The target was a putative anti-sigma-factor antagonist from Alphaproteobacteria, possibly a single domain of the full protein. Its site was a largely helical surface where methionine and phenylalanine side chains lay among polar and charged ones.

Target sequence: MSITLSVQSAGNVATVVVRGALTSDTQTAFKQQVEPVLSNPSVSKIKLDFSGLQSIEAASSGMLMFLSATAKSKNKSLGVSNANQQVLAVMHKANLGKVLEIA

The binder was a nanobody (VHH) that started as: QVQLVESGGGLVQAGGSLRLSCVVSGSISSTYVVGWYRQAPGKQRELVAAITSAGLIDYVDSVKGRFTISKDNAKKTVYLQMNSLKPEDTADYFCNLLAQGEIIFEVWGQGTQVTVSS

Here is the predicted structure of the unmutated complex.
Amino acid sequence: MSITLSVQSAGNVATVVVRGALTSDTQTAFKQQVEPVLSNPSVSKIKLDFSGLQSIEAASSGMLMFLSATAKSKNKSLGVSNANQQVLAVMHKANLGKVLEIA
Amino acid sequence: QVQLVESGGGLVQAGGSLRLSCVVSGSISSTYVVGWYRQAPGKQRELVAAITSAGLIDYVDSVKGRFTISKDNAKKTVYLQMNSLKPEDTADYFCNLLAQGEIIFEVWGQGTQVTVSS
Repeated sequence: MSITLSVQSAGNVATVVVRGALTSDTQTAFKQQVEPVLSNPSVSKIKLDFSGLQSIEAASSGMLMFLSATAKSKNKSLGVSNANQQVLAVMHKANLGKVLEIA
Repeated sequence: QVQLVESGGGLVQAGGSLRLSCVVSGSISSTYVVGWYRQAPGKQRELVAAITSAGLIDYVDSVKGRFTISKDNAKKTVYLQMNSLKPEDTADYFCNLLAQGEIIFEVWGQGTQVTVSS
């Protein structure tokens, strides 16, 4: 089981394409791959593209809350797009729409 | 070095209450999330409640209305007030910190056992 991130930049917007599953086993790899984008001073808008994300464990809701708080502290916006129905259900049940733009 | 120490677990009858504490030692940045997680025997660890440094709070549906997460910044402590406890709340409860340092880091506490008898 794995998770991989591909970062595509256009100006101040970084689109992060996420593939695999976000679980307790993949969360460390996810953190490590997202860190450079959060720390990049040229980036002001981060779009997490979940089109390749097959599943998310409910326990990973804290990680998404953390990423939202971190982005806000660095004056960056953070949003999610293209999540499948199962991933959307987890995100809505954890009320992540109040901290993330979900499209 | 950041450490988390949980306390407040124990044996309680169904319908009772417990208050868990998670004391954060060491220096952390202004951006963090503290979560309470639980793990029953043979089950995966699951989030119960989380609170951000800015005070944003979230709960899983199964504990809404019964559990309350809060923090005391002066004491560097995060609390989980657990009311109307049920046998299915029986688990090891763990405190977790995600924080922005030079890099993102994560710390787990050692856990505190909660047992709810019928």

All structures were computer models, and the effects on binding were predicted from them, not measured. Numbering is sequential along each chain and follows no antibody scheme.

At the start, the binder's CDR1 lay against target Phe66 and Thr70, CDR2 against target Met65, Lys98 and Val99, and CDR3 against target Lys31, Glu35, Met63 and Phe66. The framework met target Ala59 and Ser61. Each trial was made on the current lead, and its mutations were kept only if the prediction improved.

Trial 1 evaluated Y32H, L56K and L98D, one in each CDR. This binder was predicted to bind more weakly than the starting design and could not be placed reliably. Binder Tyr32 had only grazed target Phe66, but Leu56 had rested on target Met65 and Val99, and Leu98 on target Met63 and Phe66. Putting charges against these nonpolar surfaces was probably costly, though no single mutation could be blamed.

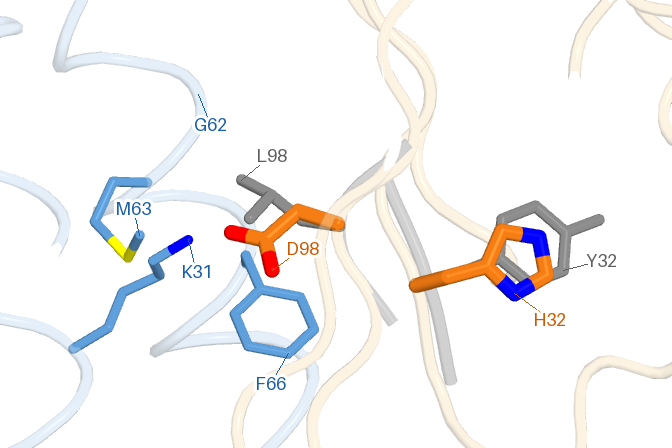
L98D and Y32H overlaid on the earlier pose near target Met63 and Phe66, with old side chains gray, new ones orange and target residues blue. Only one of the repeated predictions is pictured each time, with dashes for its possible hydrogen bonds; a bond that most other predictions lack is treated as absent in the text.

Owing to L56W in trial 2, the modelled complex weakened. The CDR2 leucine had sat against target Met65 and Val99, whereas the tryptophan variant had no dependable pose. Both side chains are hydrophobic, so the large ring may simply have fitted poorly.

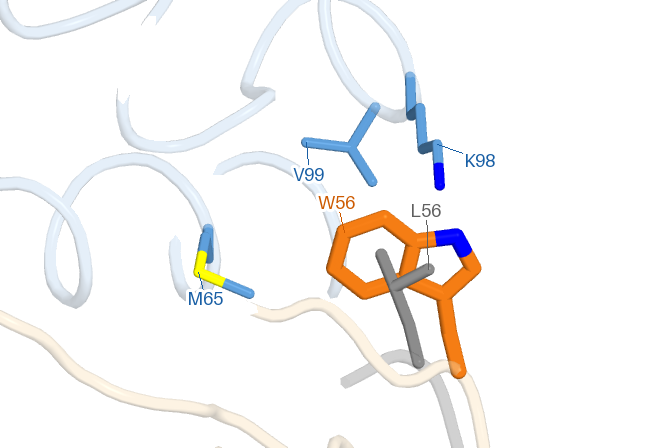
L56W beside target Met65, Lys98 and Val99.

With D58G in trial 3, the predicted complex seemed more loosely bound, and its arrangement was uncertain. Asp58 in CDR2 had leaned on target Met65. Glycine offers no side chain for that contact and makes the backbone more flexible, either of which could have mattered.

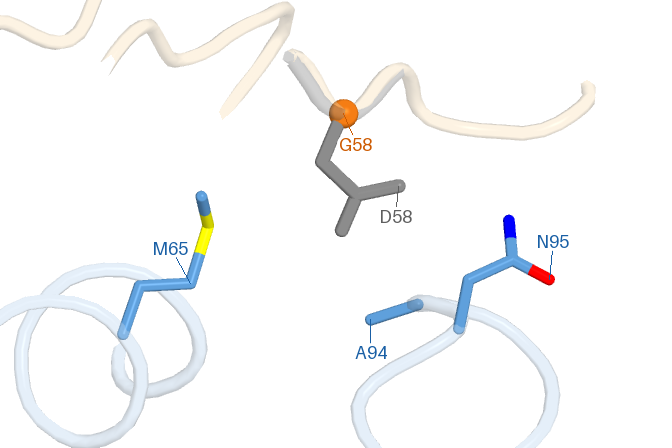
D58G overlaid on the earlier pose near target Met65, Ala94 and Asn95.

Following I103L in trial 4, predicted binding was enhanced, and this variant became the current lead. The CDR3 residue only brushed target Glu35 before and after, so the contacts did not explain the gain.

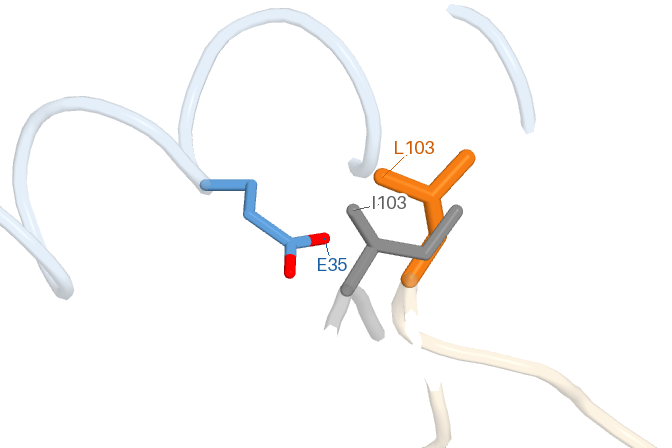
I103L beside target Glu35.

As a result of T31R in trial 5, predicted affinity decreased. Thr31 in CDR1 had rested on target Thr70, and no trustworthy pose emerged with arginine. A long, charged side chain may have been hard to accommodate against this helix.

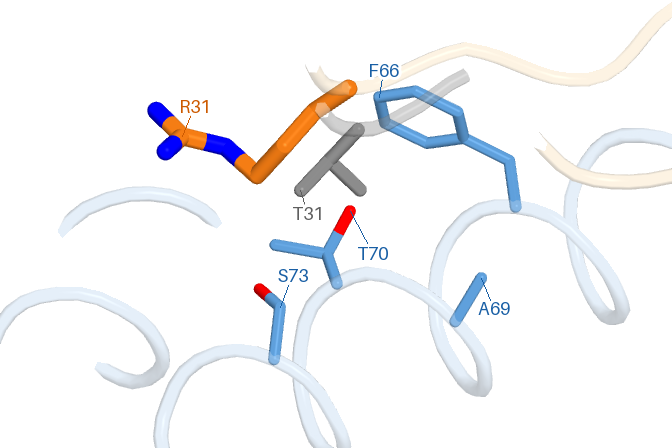
T31R near target Phe66, Ala69, Thr70 and Ser73.

Trial 6 evaluated D58N. This binder was predicted to bind more strongly than the current lead and replaced it. Binder Asp58 had touched target Met65 and Asn95; asparagine kept the Met65 contact and formed a hydrogen bond to the backbone of target Ala94. Its neutral amide can donate such a bond, and probably suited the neighboring methionine better than a charge did.

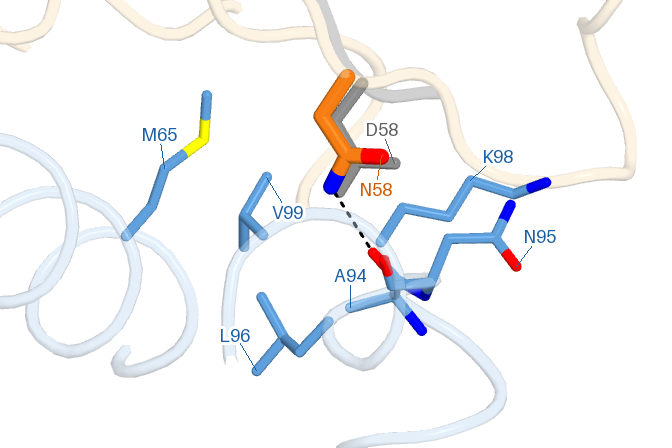
D58N near target Met65, Ala94 and Asn95.

Owing to I104L in trial 7, the modelled complex weakened greatly. Ile104 in CDR3 had fitted against target Lys31, Glu35 and Phe66, and leucine exchanged the Glu35 contact for one with target Met63. Binder Gln100 also lost its hydrogen bond to target Glu35, and binder Thr31 left target Thr70. Moving a branch in the side chain apparently changed how the loop was seated.

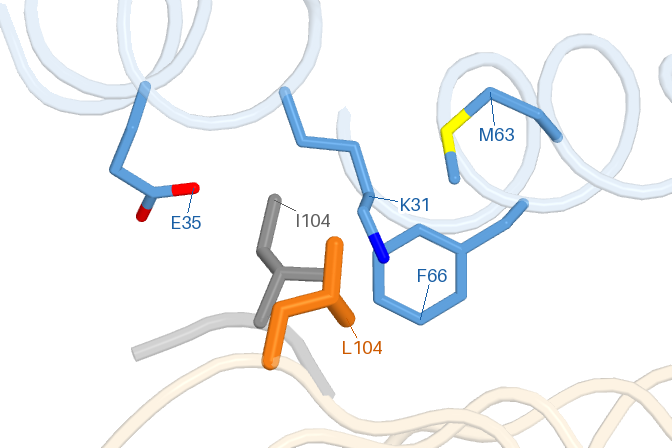
I104L among target Lys31, Glu35, Met63 and Phe66.

With N58I in trial 8, the predicted complex seemed more tightly bound, and the mutation was kept. Isoleucine gave up the hydrogen bond to target Ala94 but touched target Val99 as well as Met65, while binder Val60 reached target Lys93. Nonpolar packing here appeared to be worth more than the lost bond.

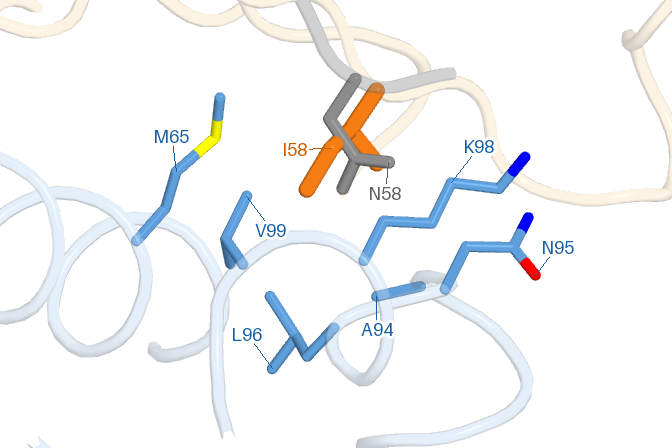
N58I near target Met65, Ala94 and Val99.

Following T31F, L56W and L98I in trial 9, predicted binding was sharply reduced. Binder residue 31 shifted from target Thr70 to Ser73, Trp56 reached target Lys72 in addition to Val99, and Ile98 kept leucine's contacts with target Gly62, Met63 and Phe66. Meanwhile, binder Arg45, Leu47 and Val60 parted from target Ala59, Ser61 and Lys93, respectively. The added bulk may have tilted the framework away, but each mutation's share was unclear.

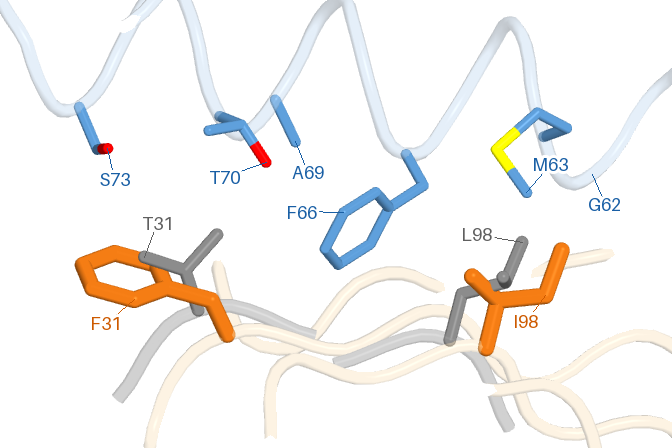
L98I and T31F near target Met63, Phe66, Thr70 and Ser73.

As a result of L98V in trial 10, predicted affinity increased, giving a new lead. The smaller CDR3 residue released target Gly62 but stayed on Met63 and Phe66. Binder Thr31, Leu47 and Trp108 gained contacts with target Phe66, Ala94 and Ala59, respectively, although binder Arg45 lost its backbone hydrogen bond to target Ala59 and binder Val60 left target Lys93. Valine plausibly let the surrounding surfaces settle together better.

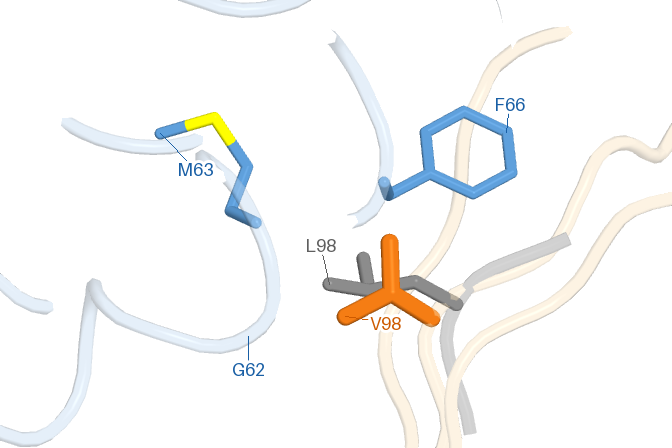
L98V beside target Gly62, Met63 and Phe66.

Trial 11 evaluated T31P. This binder was predicted to bind about as strongly as the current lead, which stayed in place. Binder Thr31 had by then lain against target Phe66 and Ala69, while proline met Ala69 and Thr70. A compact side chain seemed sufficient, even without a hydroxyl.

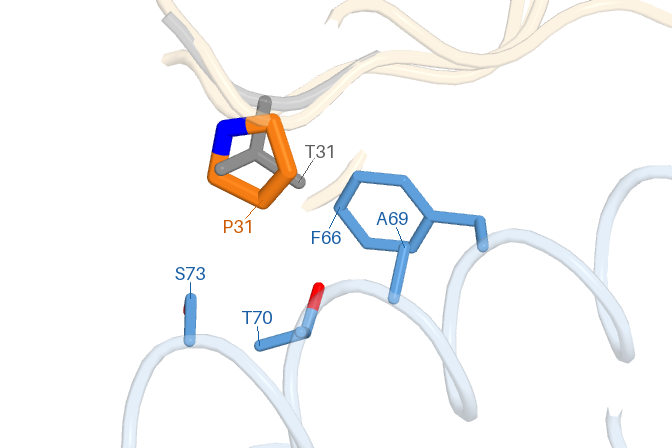
T31P near target Phe66, Ala69 and Thr70.

Owing to I104L, repeated on the newer lead in trial 12, the modelled complex weakened greatly. Leucine still touched target Lys31 and Phe66 but lost both the packing and the backbone hydrogen bond with target Glu35. Binder Gln100 again lost its bond to that glutamate, suggesting that isoleucine's shape supported the nearby polar contacts.

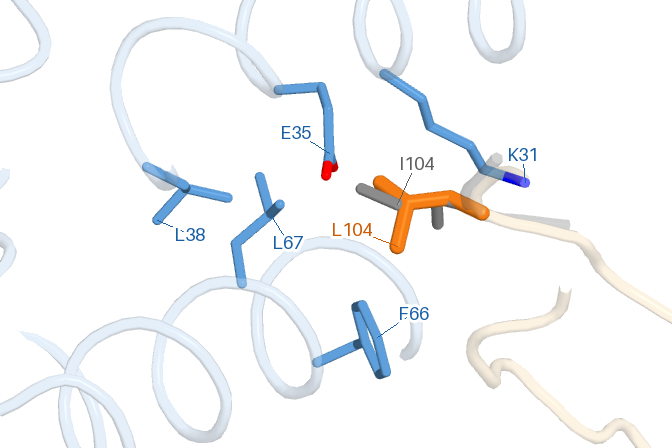
I104L among target Lys31, Glu35, Leu38, Phe66 and Leu67.

With Y32F in trial 13, the predicted complex seemed about as tightly bound, and the mutation was not kept. Either ring in CDR1 only skimmed target Phe66, so the tyrosine hydroxyl apparently contributed little.

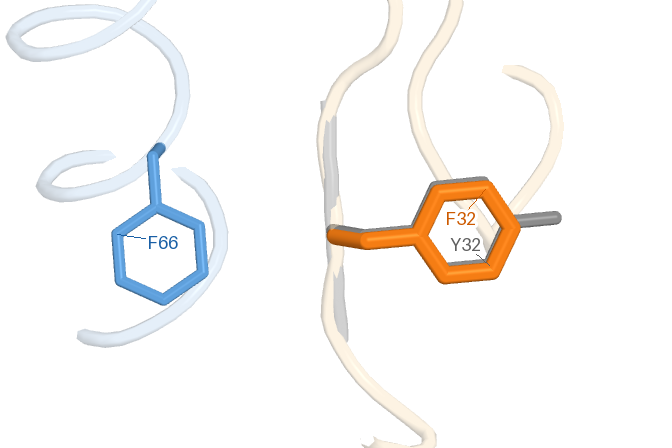
Y32F beside target Phe66.

Following V98I in trial 14, predicted binding was reduced. Isoleucine retained valine's contacts with target Met63 and Phe66 and added Gly62. Binder Thr52 also met target Met65, and the backbone of binder Ile57 hydrogen-bonded to target Lys98, so more contacts did not ensure a better prediction. Leucine and isoleucine both reached target Gly62 and both trailed valine, which suggested limited room.

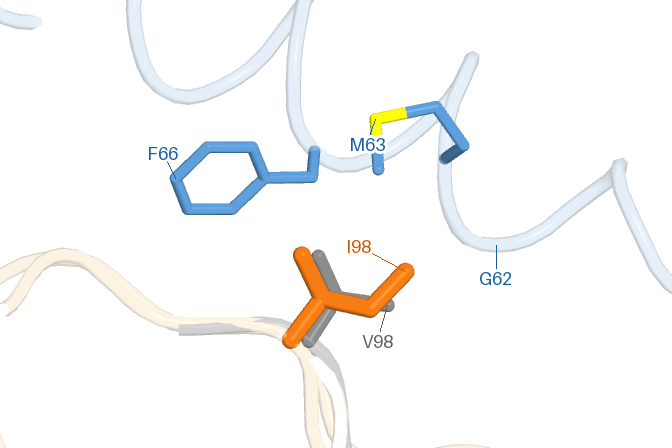
V98I beside target Gly62, Met63 and Phe66.

After A99M in trial 15, predicted affinity roughly held, and the lead was unchanged. Like alanine, methionine at this CDR3 position hardly engaged target Phe66. Binder Thr52 and Ile57 gained the same contacts as in the previous trial, without evident benefit.

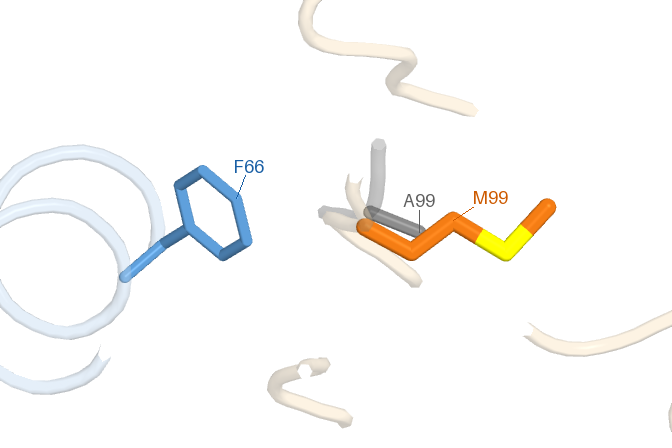
A99M beside target Phe66.

Trial 16 evaluated I58Y. This binder was predicted to bind far more weakly than the current lead. Binder Ile58 had nestled among target Met65, Asn95, Leu96 and Val99, and tyrosine traded Asn95 and Leu96 for target Lys98. Binder Leu56 also came off target Val99, and binder Thr31 off target Phe66. The ring was probably too large for the space isoleucine filled.

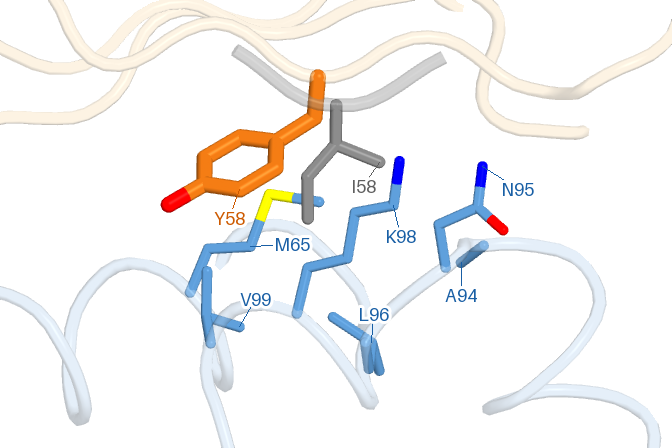
I58Y among target Met65, Asn95, Leu96, Lys98 and Val99.

Owing to A99L in trial 17, the modelled complex weakened. Both the old and new residues made only glancing contact with target Phe66. The contacts did not show why leucine fared worse when methionine had been tolerated.

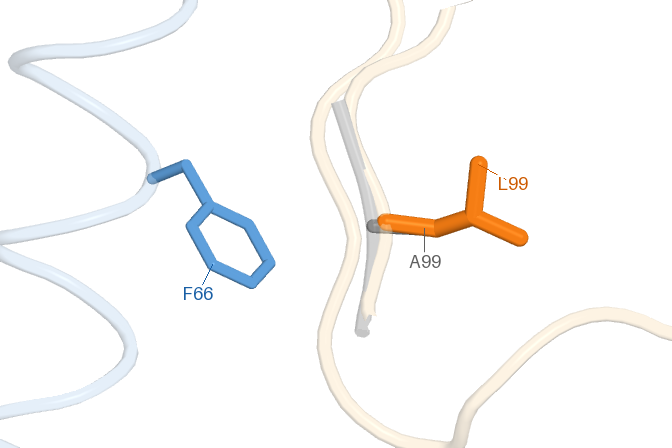
A99L beside target Phe66.

With A50L, L56V and L103F in trial 18, the predicted complex seemed more tightly bound, and all three were kept. In CDR2, Leu50 extended alanine's contact with target Met65 to Ser61 and Gly62, residue 56 moved from target Val99 to Met65, and binder Thr52 joined them on that methionine. In CDR3, Phe103 remained peripheral, just brushing target Glu35. Fuller nonpolar cover around target Met65 was a plausible cause, but none of these mutations was tested alone.

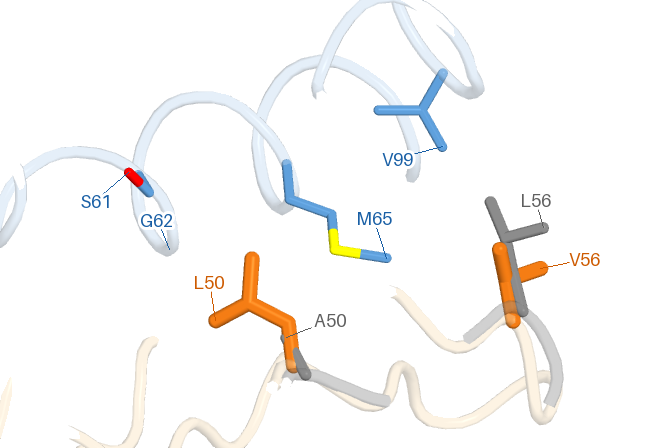
A50L and L56V near target Ser61, Gly62, Met65 and Val99.

Following I104T in trial 19, predicted binding was greatly reduced, and the binder could no longer be positioned with confidence. Binder Ile104 had contacted target Lys31, Glu35, Met63 and Phe66, with a backbone hydrogen bond to Glu35. Threonine branches at the same carbon but is shorter and polar, so branching alone was apparently not enough.

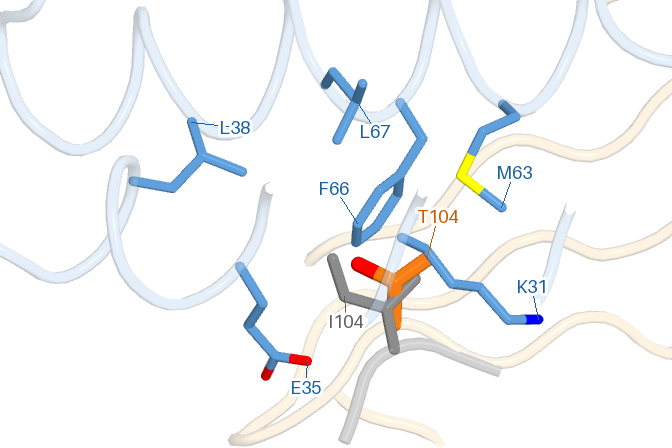
I104T overlaid on the earlier pose near target Lys31, Glu35, Met63 and Phe66.

The best design overall came from trial 18 and was predicted to bind far better than the start, with a confidently modelled interface. It carried A50L, L56V, D58I, L98V and I103F.

Final sequence: QVQLVESGGGLVQAGGSLRLSCVVSGSISSTYVVGWYRQAPGKQRELVALITSAGVIIYVDSVKGRFTISKDNAKKTVYLQMNSLKPEDTADYFCNLVAQGEFIFEVWGQGTQVTVSS

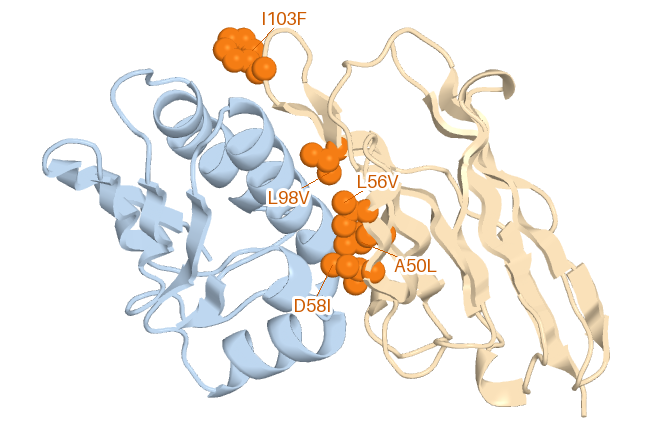
The whole final complex, with the target pale blue, the binder pale orange and side chains that differ from the start as orange spheres.

The predictions favored a binder that covered target Met63, Met65 and Phe66 with closely fitted aliphatic side chains. The clearest preferences were isoleucine at binder position 58, valine at 98 and isoleucine at 104, which appeared to help CDR3 keep its hydrogen bonds to target Glu35. Binder Leu50 and Val56, favored as a set with Phe103, surrounded target Met65 alongside binder Val33 and Thr52. Compact threonine or proline suited binder position 31.

Polar contacts bordered this core, though their side chains were not varied. Binder Tyr37 hydrogen-bonded to the backbone of target Ala59 and Gly62, while binder Asp61, Gln100 and Glu106 bonded to target Asn95, Glu35 and Gln27, respectively. Binder Glu46 formed a salt bridge with target Lys93. On the binder, the predictions argued against large rings at 56 and 58, glycine at 58, arginine at 31, leucine at 99, leucine or threonine at 104, and probably charges facing the target's nonpolar patch.